Student: The target is a HypC/HybG/HupF family hydrogenase formation chaperone from the TACK group.

Target sequence: MCLGIPARIVNVKGDRAVVDFGGVTREVDTSLIEVSPGDYVIVHAGIVISKVDREEAEETLKLLKEIVEAISGREGPDG

Starting antibody Fv: VH: QVQLVQSGAEVKKPGASVKVSCKAFGYTFTLHYIHWVRQAPGQGLEWVGWINPDLGITNYAQKFQGRVTMTRDTSISTAYMELSRLRSDDTAVYYCAREKFFWFALEIWGQGTMVTVSS VL: DIQMTQSPSSVSASVGDRVTIACRASESINNSLNWYQQRPGKAPQLLIYAASKLQSGVPSRFSGSGSGTDFTLTINSLQPEDFATYYCQQERYLVFTFGGGTKLEIK

Here is the predicted structure of the unmutated complex.
């Protein structure tokens, strides 16, 4: 159940990049995969492990964002 | 209602600076990049740069490097663009625009701010 | 920088016509291309993103196609409200470039 999280590459500096998980940014390791700004990627354990189709990435992250928002706003019983 | 509301028109002399504001409503400000795009009278659209409001990371078009500064105040959901050493060919309408979620496309646009630079 | 060449610079057409607007990138941008409509006196509005995806609320008579360097915006069955200027915009590498615009005039 170890899943990678989709992100967008914002900028690249050497073996590191800033990525965007739907507005939330983090610095990640890019030593395994050559990337450029604007690329869509999968991040696992702080490391870019692949490039991905931006349509699938967007769908996945949109779902994750909805889950996070639902959990934050719905701490009650299951409906 | 998602919207971007910009500050009012400005008239400046050459050599001065201008700072335009863009206040966001109806969404989580830090989750979407804000772009600045200008349009001189009778001319096309010209990208100035973007800011990621989460960390304040910016990227400017080469033409504006050294003269533009983009900032934000997340406590009031407001982005700013400051352009310095103004000259007459900086006369334009300056738009702020918000990215679509997770895409590099400008989905929501402010109403524009006219900046006139004249001696 | 990636240059965007838009053609034609202007076109006149009648209501009901099919209009095609072209946009060419100086190097491959895959599908990293958006289309905007700007009506006189208004801010631009997003029509198409990722070359071919229709923005929510945009009429289905608008469509986008292309990949790599050559892109097309098509308006089927032109309506009076389509009188506007249309811009393509590339977003590859997060350095954005607009085409010069195509002014669509209704006869």
């Amino acid at each position: 159940m170890c899943l990678g999280i989709p992100a967008r590459i914002v900028n690249v500096k050497g073996d590191r990049a800033v990525v965007d998980f739907g507005g939330v940014t983090r610095e990640v390791d890019t030593s395994l995969i050559e990337v450029s700004p604007g690329d869509y990627v999968i991040v696992h354990a702080g490391i870019v492990i692949s490039k991905v189709d931006r349509e699938e990435a967007e769908e996945t992250l949109k779902l994750l964002k909805e889950i996070v928002e639902a959990i934050s706003g719905r701490e009650g019983p299951d409906g | 209602q998602v919207q971007l509301v910009q500050s009012g028109a400005e008239v400046k002399k050459p050599g001065a600076s201008v700072k335009v504001s863009c206040k966001a409503f109806g969404y989580t400000f830090t989750l979407h990049y804000i772009h600045w795009v200008r349009q001189a009278p009778g001319q096309g659209l010209e990208w100035v740069g973007w800011i990621n409001p989460d960390l304040g990371i910016t990227n400017y078009a080469q033409k504006f490097q050294g003269r533009v500064t983009m900032t934000r105040d997340t406590s009031i959901s407001t982005a700013y663009m400051e352009l310095s050493r103004l000259r007459s060919d900086d006369t334009a309408v300056y738009y702020c625009a918000r990215e679509k979620f997770f895409w590099f496309a400008l989905e929501i646009w402010g109403q524009g701010t006219m900046v006139t630079v004249s001696s | 920088d990636i240059q965007m060449t838009q053609s034609p610079s202007s076109v006149s057409a009648s209501v009901g016509d099919r209009v095609t607007i072209a946009c060419r990138a100086s190097e491959s941008i895959n599908n990293s291309l958006n289309w905007y409509q700007q009506r006189p006196g208004k801010a631009p509005q997003l029509l198409i993103y990722a070359a071919s995806k229709l923005q929510s609320g945009v009429p289905s008579r608008f469509s986008g196609s292309g990949s790599g360097t050559d892109f097309t915006l098509t308006i089927n069955s032109l309506q009076p409200e389509d009188f506007a200027t249309y811009y393509c915009q590339q977003e590859r590498y997060l350095v954005f470039t607009f085409g010069g615009g195509t002014k669509l005039e209704i006869k």

All structures and outcomes here are computational predictions about the interface, not measurements.

Numbering each chain sequentially, is VH Thr30→Asn predicted to be the better binder?

Tutor: No, predicted comparable, so the start remains the reference. Both CDR-H1 side chains are small and polar, but neither design is placed reliably enough to assign contacts.

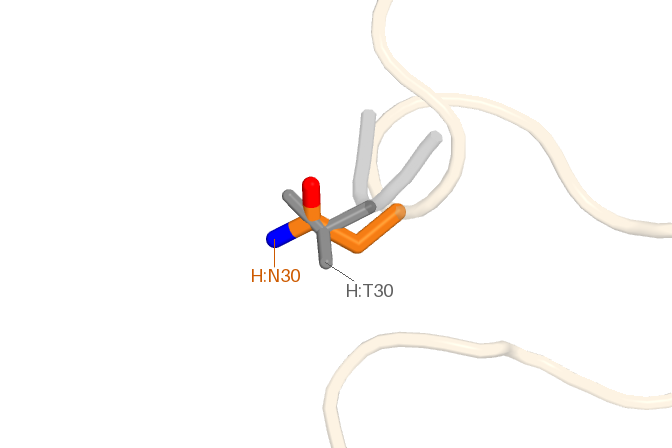
VH Thr30→Asn, with no target residue near enough to draw; close-ups show old side chains in gray, new ones in orange and target residues in blue. Only one of the repeated predictions is pictured each time, with dashes for its possible hydrogen bonds; the discussion ignores those that don't recur across predictions.

Student: Does VH Phe104→Gln bind less well than the reference?

Tutor: No, about as well in the prediction. This CDR-H3 edit trades a ring for an amide and leaves the binding orientation uncertain. Phe104 stays.

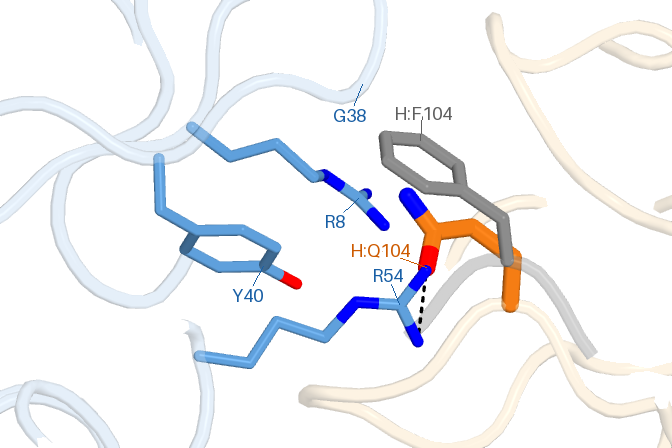
VH Phe104→Gln with target Arg8, Gly38, Tyr40 and Arg54.

Student: So if I introduce VH Tyr33→Arg, does binding go down?

Tutor: Yes, predicted binding drops, so Tyr33 stays. A flexible cation replaces an aromatic ring in CDR-H1, but no dependable contacts explain the loss.

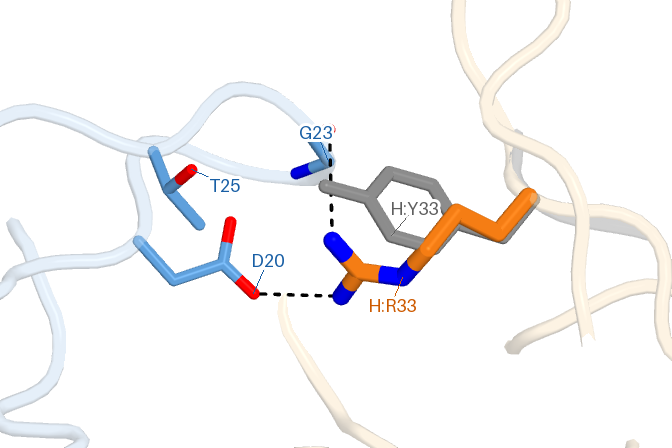
VH Tyr33→Arg with target Asp20, Gly23 and Thr25, the old binder overlaid on the new pose.

Student: Is VL Glu91→Gln predicted to be better?

Tutor: No, predicted worse, so Glu91 stays. The two side chains are similar in size, which suggests that the negative charge in CDR-L3 matters, though neither design has a settled placement.

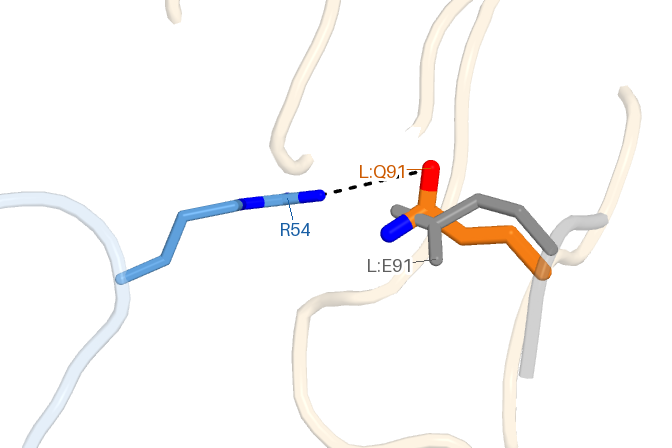
VL Glu91→Gln with target Arg54.

Student: Does VL Arg92→Glu bind less well?

Tutor: Yes, it is expected to, and Arg92 stays. This reverses a CDR-L3 charge, but the structures are too uncertain to show why that hurts.

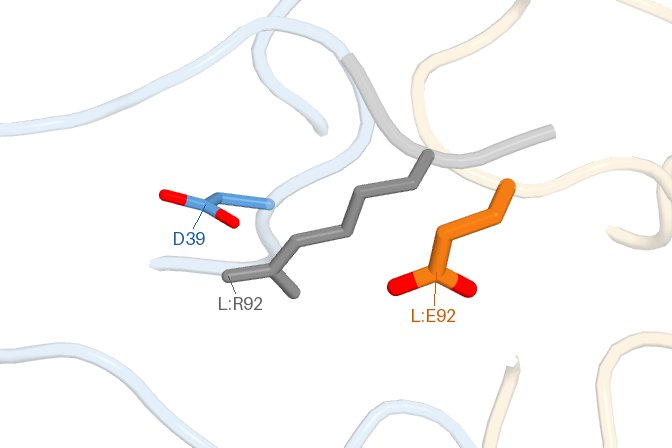
VL Arg92→Glu with target Asp39.

Student: If I introduce VH Thr30→Leu, does binding go down?

Tutor: No, predicted binding holds steady. Like asparagine, hydrophobic leucine leaves the orientation unresolved, and the reference is unchanged.

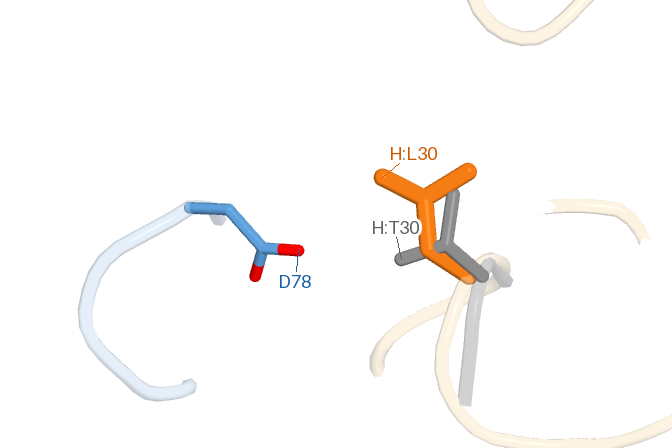
VH Thr30→Leu with target Asp78.

Student: Is VH Trp103→Lys predicted to be the better binder?

Tutor: No, predicted worse, so Trp103 stays. CDR-H3 may miss the broad aromatic surface or tolerate the charge poorly; there are no reliable contacts to tell which.

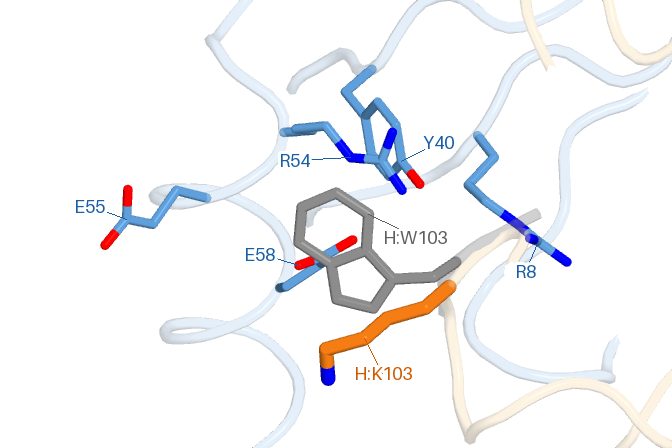
VH Trp103→Lys with target Arg8, Tyr40, Arg54, Glu55 and Glu58.

Student: Does VH Leu55→Ala bind less well than the reference?

Tutor: No, it is predicted to bind far better and becomes the reference. The Fv now adopts a well-defined position, with Ala55 in CDR-H2 against target Thr25. Plausibly, a methyl group fits beside that strand where leucine is too bulky.

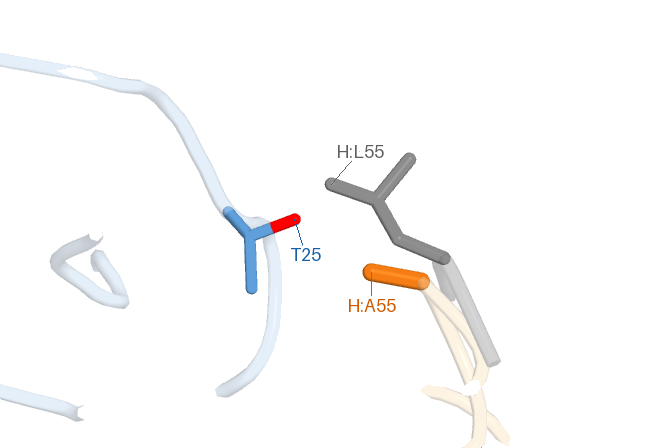
VH Leu55→Ala with target Thr25.

Student: So if I add VL Leu94→Met, does binding go down?

Tutor: No, predicted binding goes up, and this CDR-L3 edit is carried forward too. Leucine touches target Val10, Pro37 and Gly38, while methionine keeps just Pro37 and Gly38. Its flexible, unbranched chain may fit more comfortably, but the contacts alone don't explain the gain.

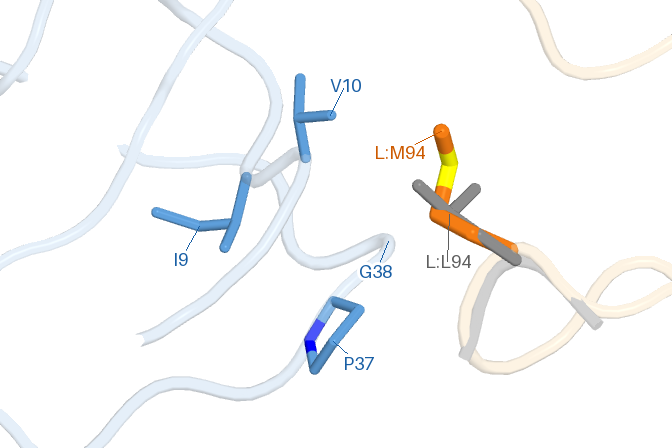
VL Leu94→Met with target Ile9, Val10, Pro37 and Gly38.

Student: Is VH Phe104→Pro predicted to be better?

Tutor: Yes, predicted far better, making it the reference. Phenylalanine lies against target Arg8, Gly38 and Tyr40, whereas proline only grazes Arg8, Tyr40 and Arg54. Elsewhere, VH Tyr33 and VL Met94 gain contact with target Arg8, and VH Phe101 with target Lys62, although VH Trp103 loses hydrogen bonds to target Arg8 and Glu58. Proline's restricted backbone may shape CDR-H3 so that other residues sit better.

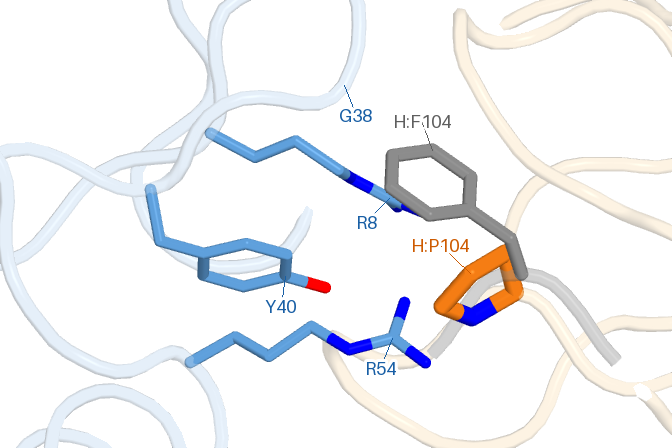
VH Phe104→Pro with target Arg8, Gly38, Tyr40 and Arg54.

Student: Does VH Phe102→Tyr bind less well?

Tutor: Yes, far less well in the prediction, so Phe102 stays. This CDR-H3 ring nestles among target Pro6, Ala7, Arg8, Gly22, Tyr40 and the helix residues Ala57, Glu58 and Leu61. Tyrosine adds hydrogen bonds to the target backbone at Ala7 and Arg8 and touches Asp20, but leaves Pro6. VH Tyr33 also comes off target Arg8, while VH Asp54 and VL Asn31 lose hydrogen bonds to target Thr25 and Arg54, respectively. Accommodating the hydroxyl seems to disturb the wider interface.

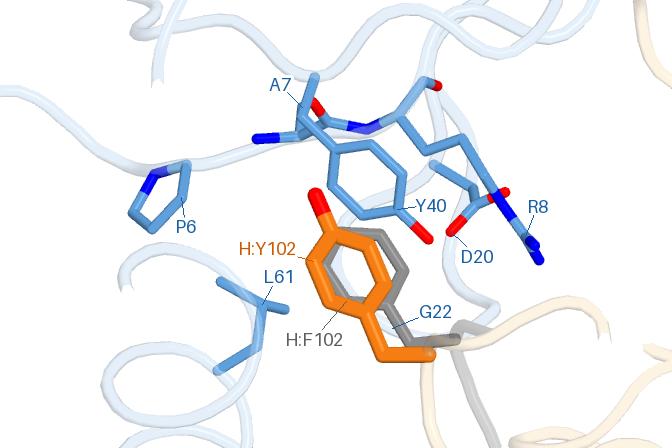
VH Phe102→Tyr with target Pro6, Ala7, Arg8, Asp20, Gly22, Tyr40 and Leu61.

Student: If I introduce VH Pro104→Ala, does binding go down?

Tutor: Yes, predicted binding drops sharply, and Pro104 stays. Alanine still brushes target Arg8 and Tyr40 but not Arg54, and VH Tyr33 loses contact with target Arg8. Proline's advantage therefore seems to involve its backbone constraint as well as any benefit of small size.

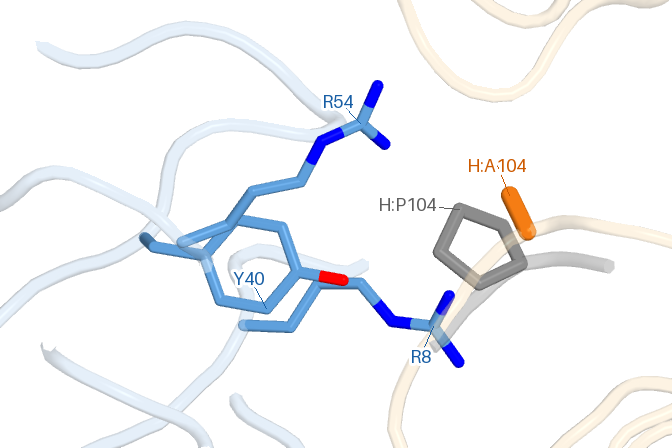
VH Pro104→Ala with target Arg8, Tyr40 and Arg54.

Student: Is VH Phe102→Asp predicted to be the better binder?

Tutor: No, predicted far worse, so the reference stands. Aspartate forms a salt bridge with target Lys62 but gives up all the ring's contacts and the backbone hydrogen bond to target Tyr40. VH Tyr33, Phe101 and Trp103 also lose contact with target Arg8, Leu61 and Glu55, respectively. A charge pair apparently cannot replace a filled, largely nonpolar pocket.

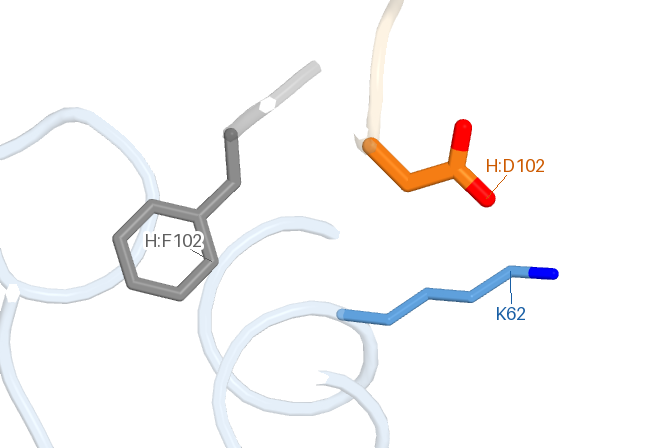
VH Phe102→Asp with target Lys62, the old binder overlaid on the new pose.

Student: Does VH Tyr33→Phe bind less well than the reference?

Tutor: No, it is expected to bind about as well, and Tyr33 stays. Tyrosine rests on target Arg8 and Asp20 and hydrogen-bonds to the latter; phenylalanine rests on Val10 and Asp20 without that bond. At target Gly23, VH Asp54 gains a contact while VH Asn52 loses a hydrogen bond. The hydroxyl appears dispensable while the ring remains.

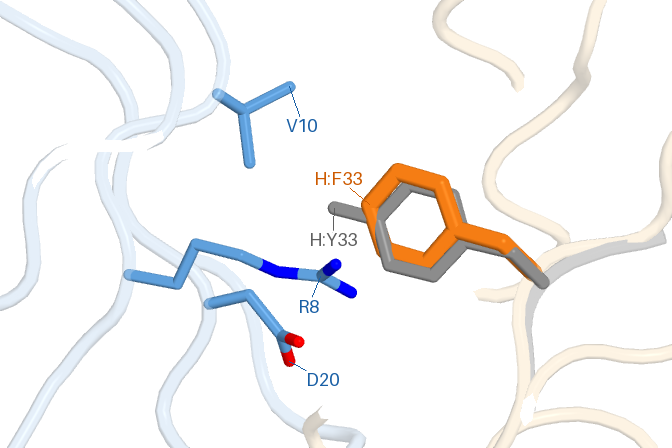
VH Tyr33→Phe with target Arg8, Val10 and Asp20.

Student: So with VH Trp50→Met, does binding go down?

Tutor: Yes, predicted binding drops, so Trp50 stays. Tryptophan in CDR-H2 leans on target Val10, while methionine finds no lasting contact, and VH Tyr33 loses its hydrogen bond to target Asp20. The rigid ring may both cover the valine and support Tyr33.

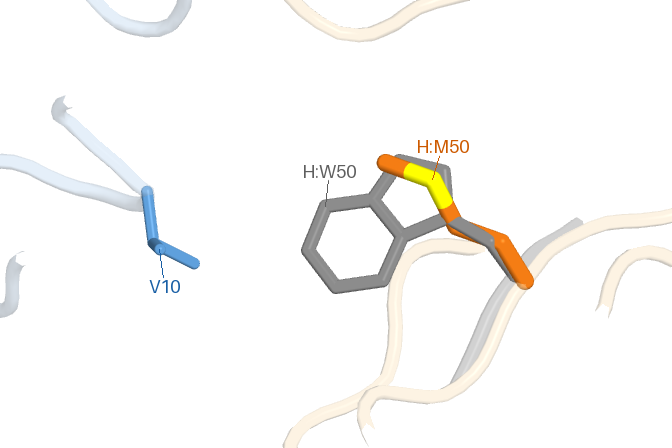
VH Trp50→Met with target Val10.

Student: Is VL Tyr93→Arg predicted to be better?

Tutor: No, predicted comparable, and Tyr93 stays. This CDR-L3 edit exchanges packing against target Ser36 for a hydrogen bond to it, apparently an even trade.

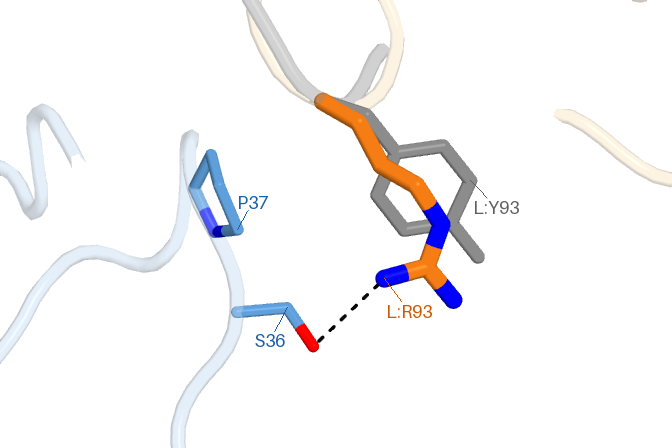
VL Tyr93→Arg with target Ser36 and Pro37.

Student: Does VH Tyr33→Ala bind less well?

Tutor: Yes, it is predicted to bind far less well and is not kept. Alanine loses tyrosine's hold on target Arg8 and Asp20, and VH Ala55 slips off target Thr25. With phenylalanine comparable and arginine worse in the starting design, the aromatic ring seems to be what matters.

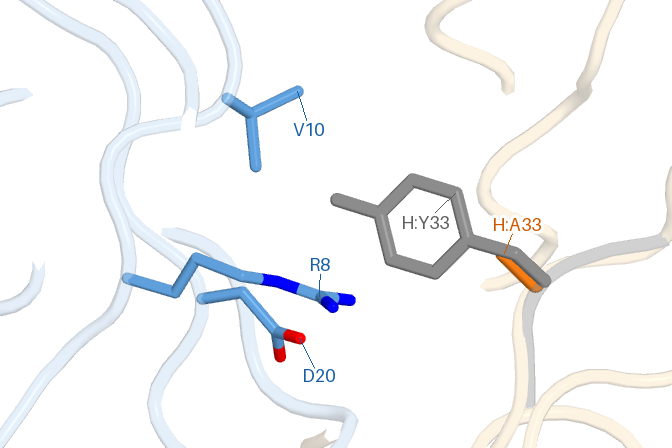
VH Tyr33→Ala with target Arg8, Val10 and Asp20.

Student: Which design is best overall?

Tutor: VH Leu55→Ala + VH Phe104→Pro + VL Leu94→Met, which has a confidently modelled interface and is predicted to bind far better than the start.

Its sequence: VH: QVQLVQSGAEVKKPGASVKVSCKAFGYTFTLHYIHWVRQAPGQGLEWVGWINPDAGITNYAQKFQGRVTMTRDTSISTAYMELSRLRSDDTAVYYCAREKFFWPALEIWGQGTMVTVSS VL: DIQMTQSPSSVSASVGDRVTIACRASESINNSLNWYQQRPGKAPQLLIYAASKLQSGVPSRFSGSGSGTDFTLTINSLQPEDFATYYCQQERYMVFTFGGGTKLEIK

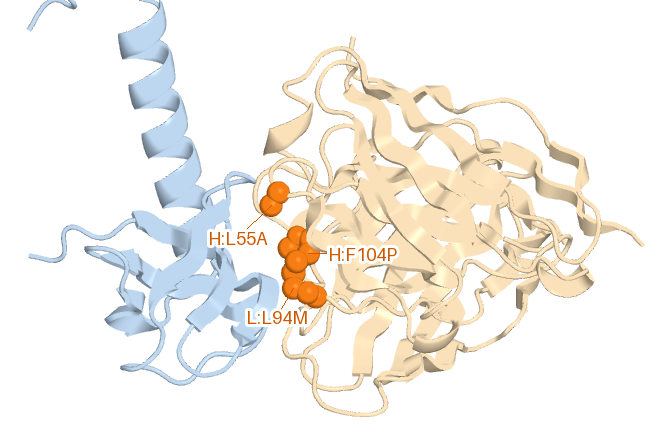
The whole final complex, with the target pale blue, the binder pale orange and side chains that differ from the start as orange spheres.

Student: What does this target want from a binder?

Tutor: The predictions favor an aromatic core: phenylalanine at VH 102 between the target's strands and helix, tyrosine or phenylalanine at VH 33 against target Asp20, and tryptophan at VH 50 on target Val10. VH Phe101 and Trp103 line the helix. They also favor small alanine at VH 55 beside target Thr25, proline at VH 104, probably for loop shape, and methionine at VL 94 against target Arg8, Pro37 and Gly38.

Modelled salt bridges surround this core, joining VL Glu91 to target Arg54, VH Glu99 to target Arg8 and VL Lys53 to target Glu55, though only Glu91 is varied in a trial. VH 30 and VL 93 tolerate the edits tried.

The predictions disfavor a hydroxyl or negative charge at VH 102, leucine's bulk at VH 55, replacing VH Pro104, and removing the rings at VH 33 or 50. On weaker structural evidence, they also disfavor lysine at VH 103, neutralizing VL Glu91 and reversing the charge of VL Arg92. Here they favor preserving close packing over gaining a hydrogen bond or salt bridge at its expense.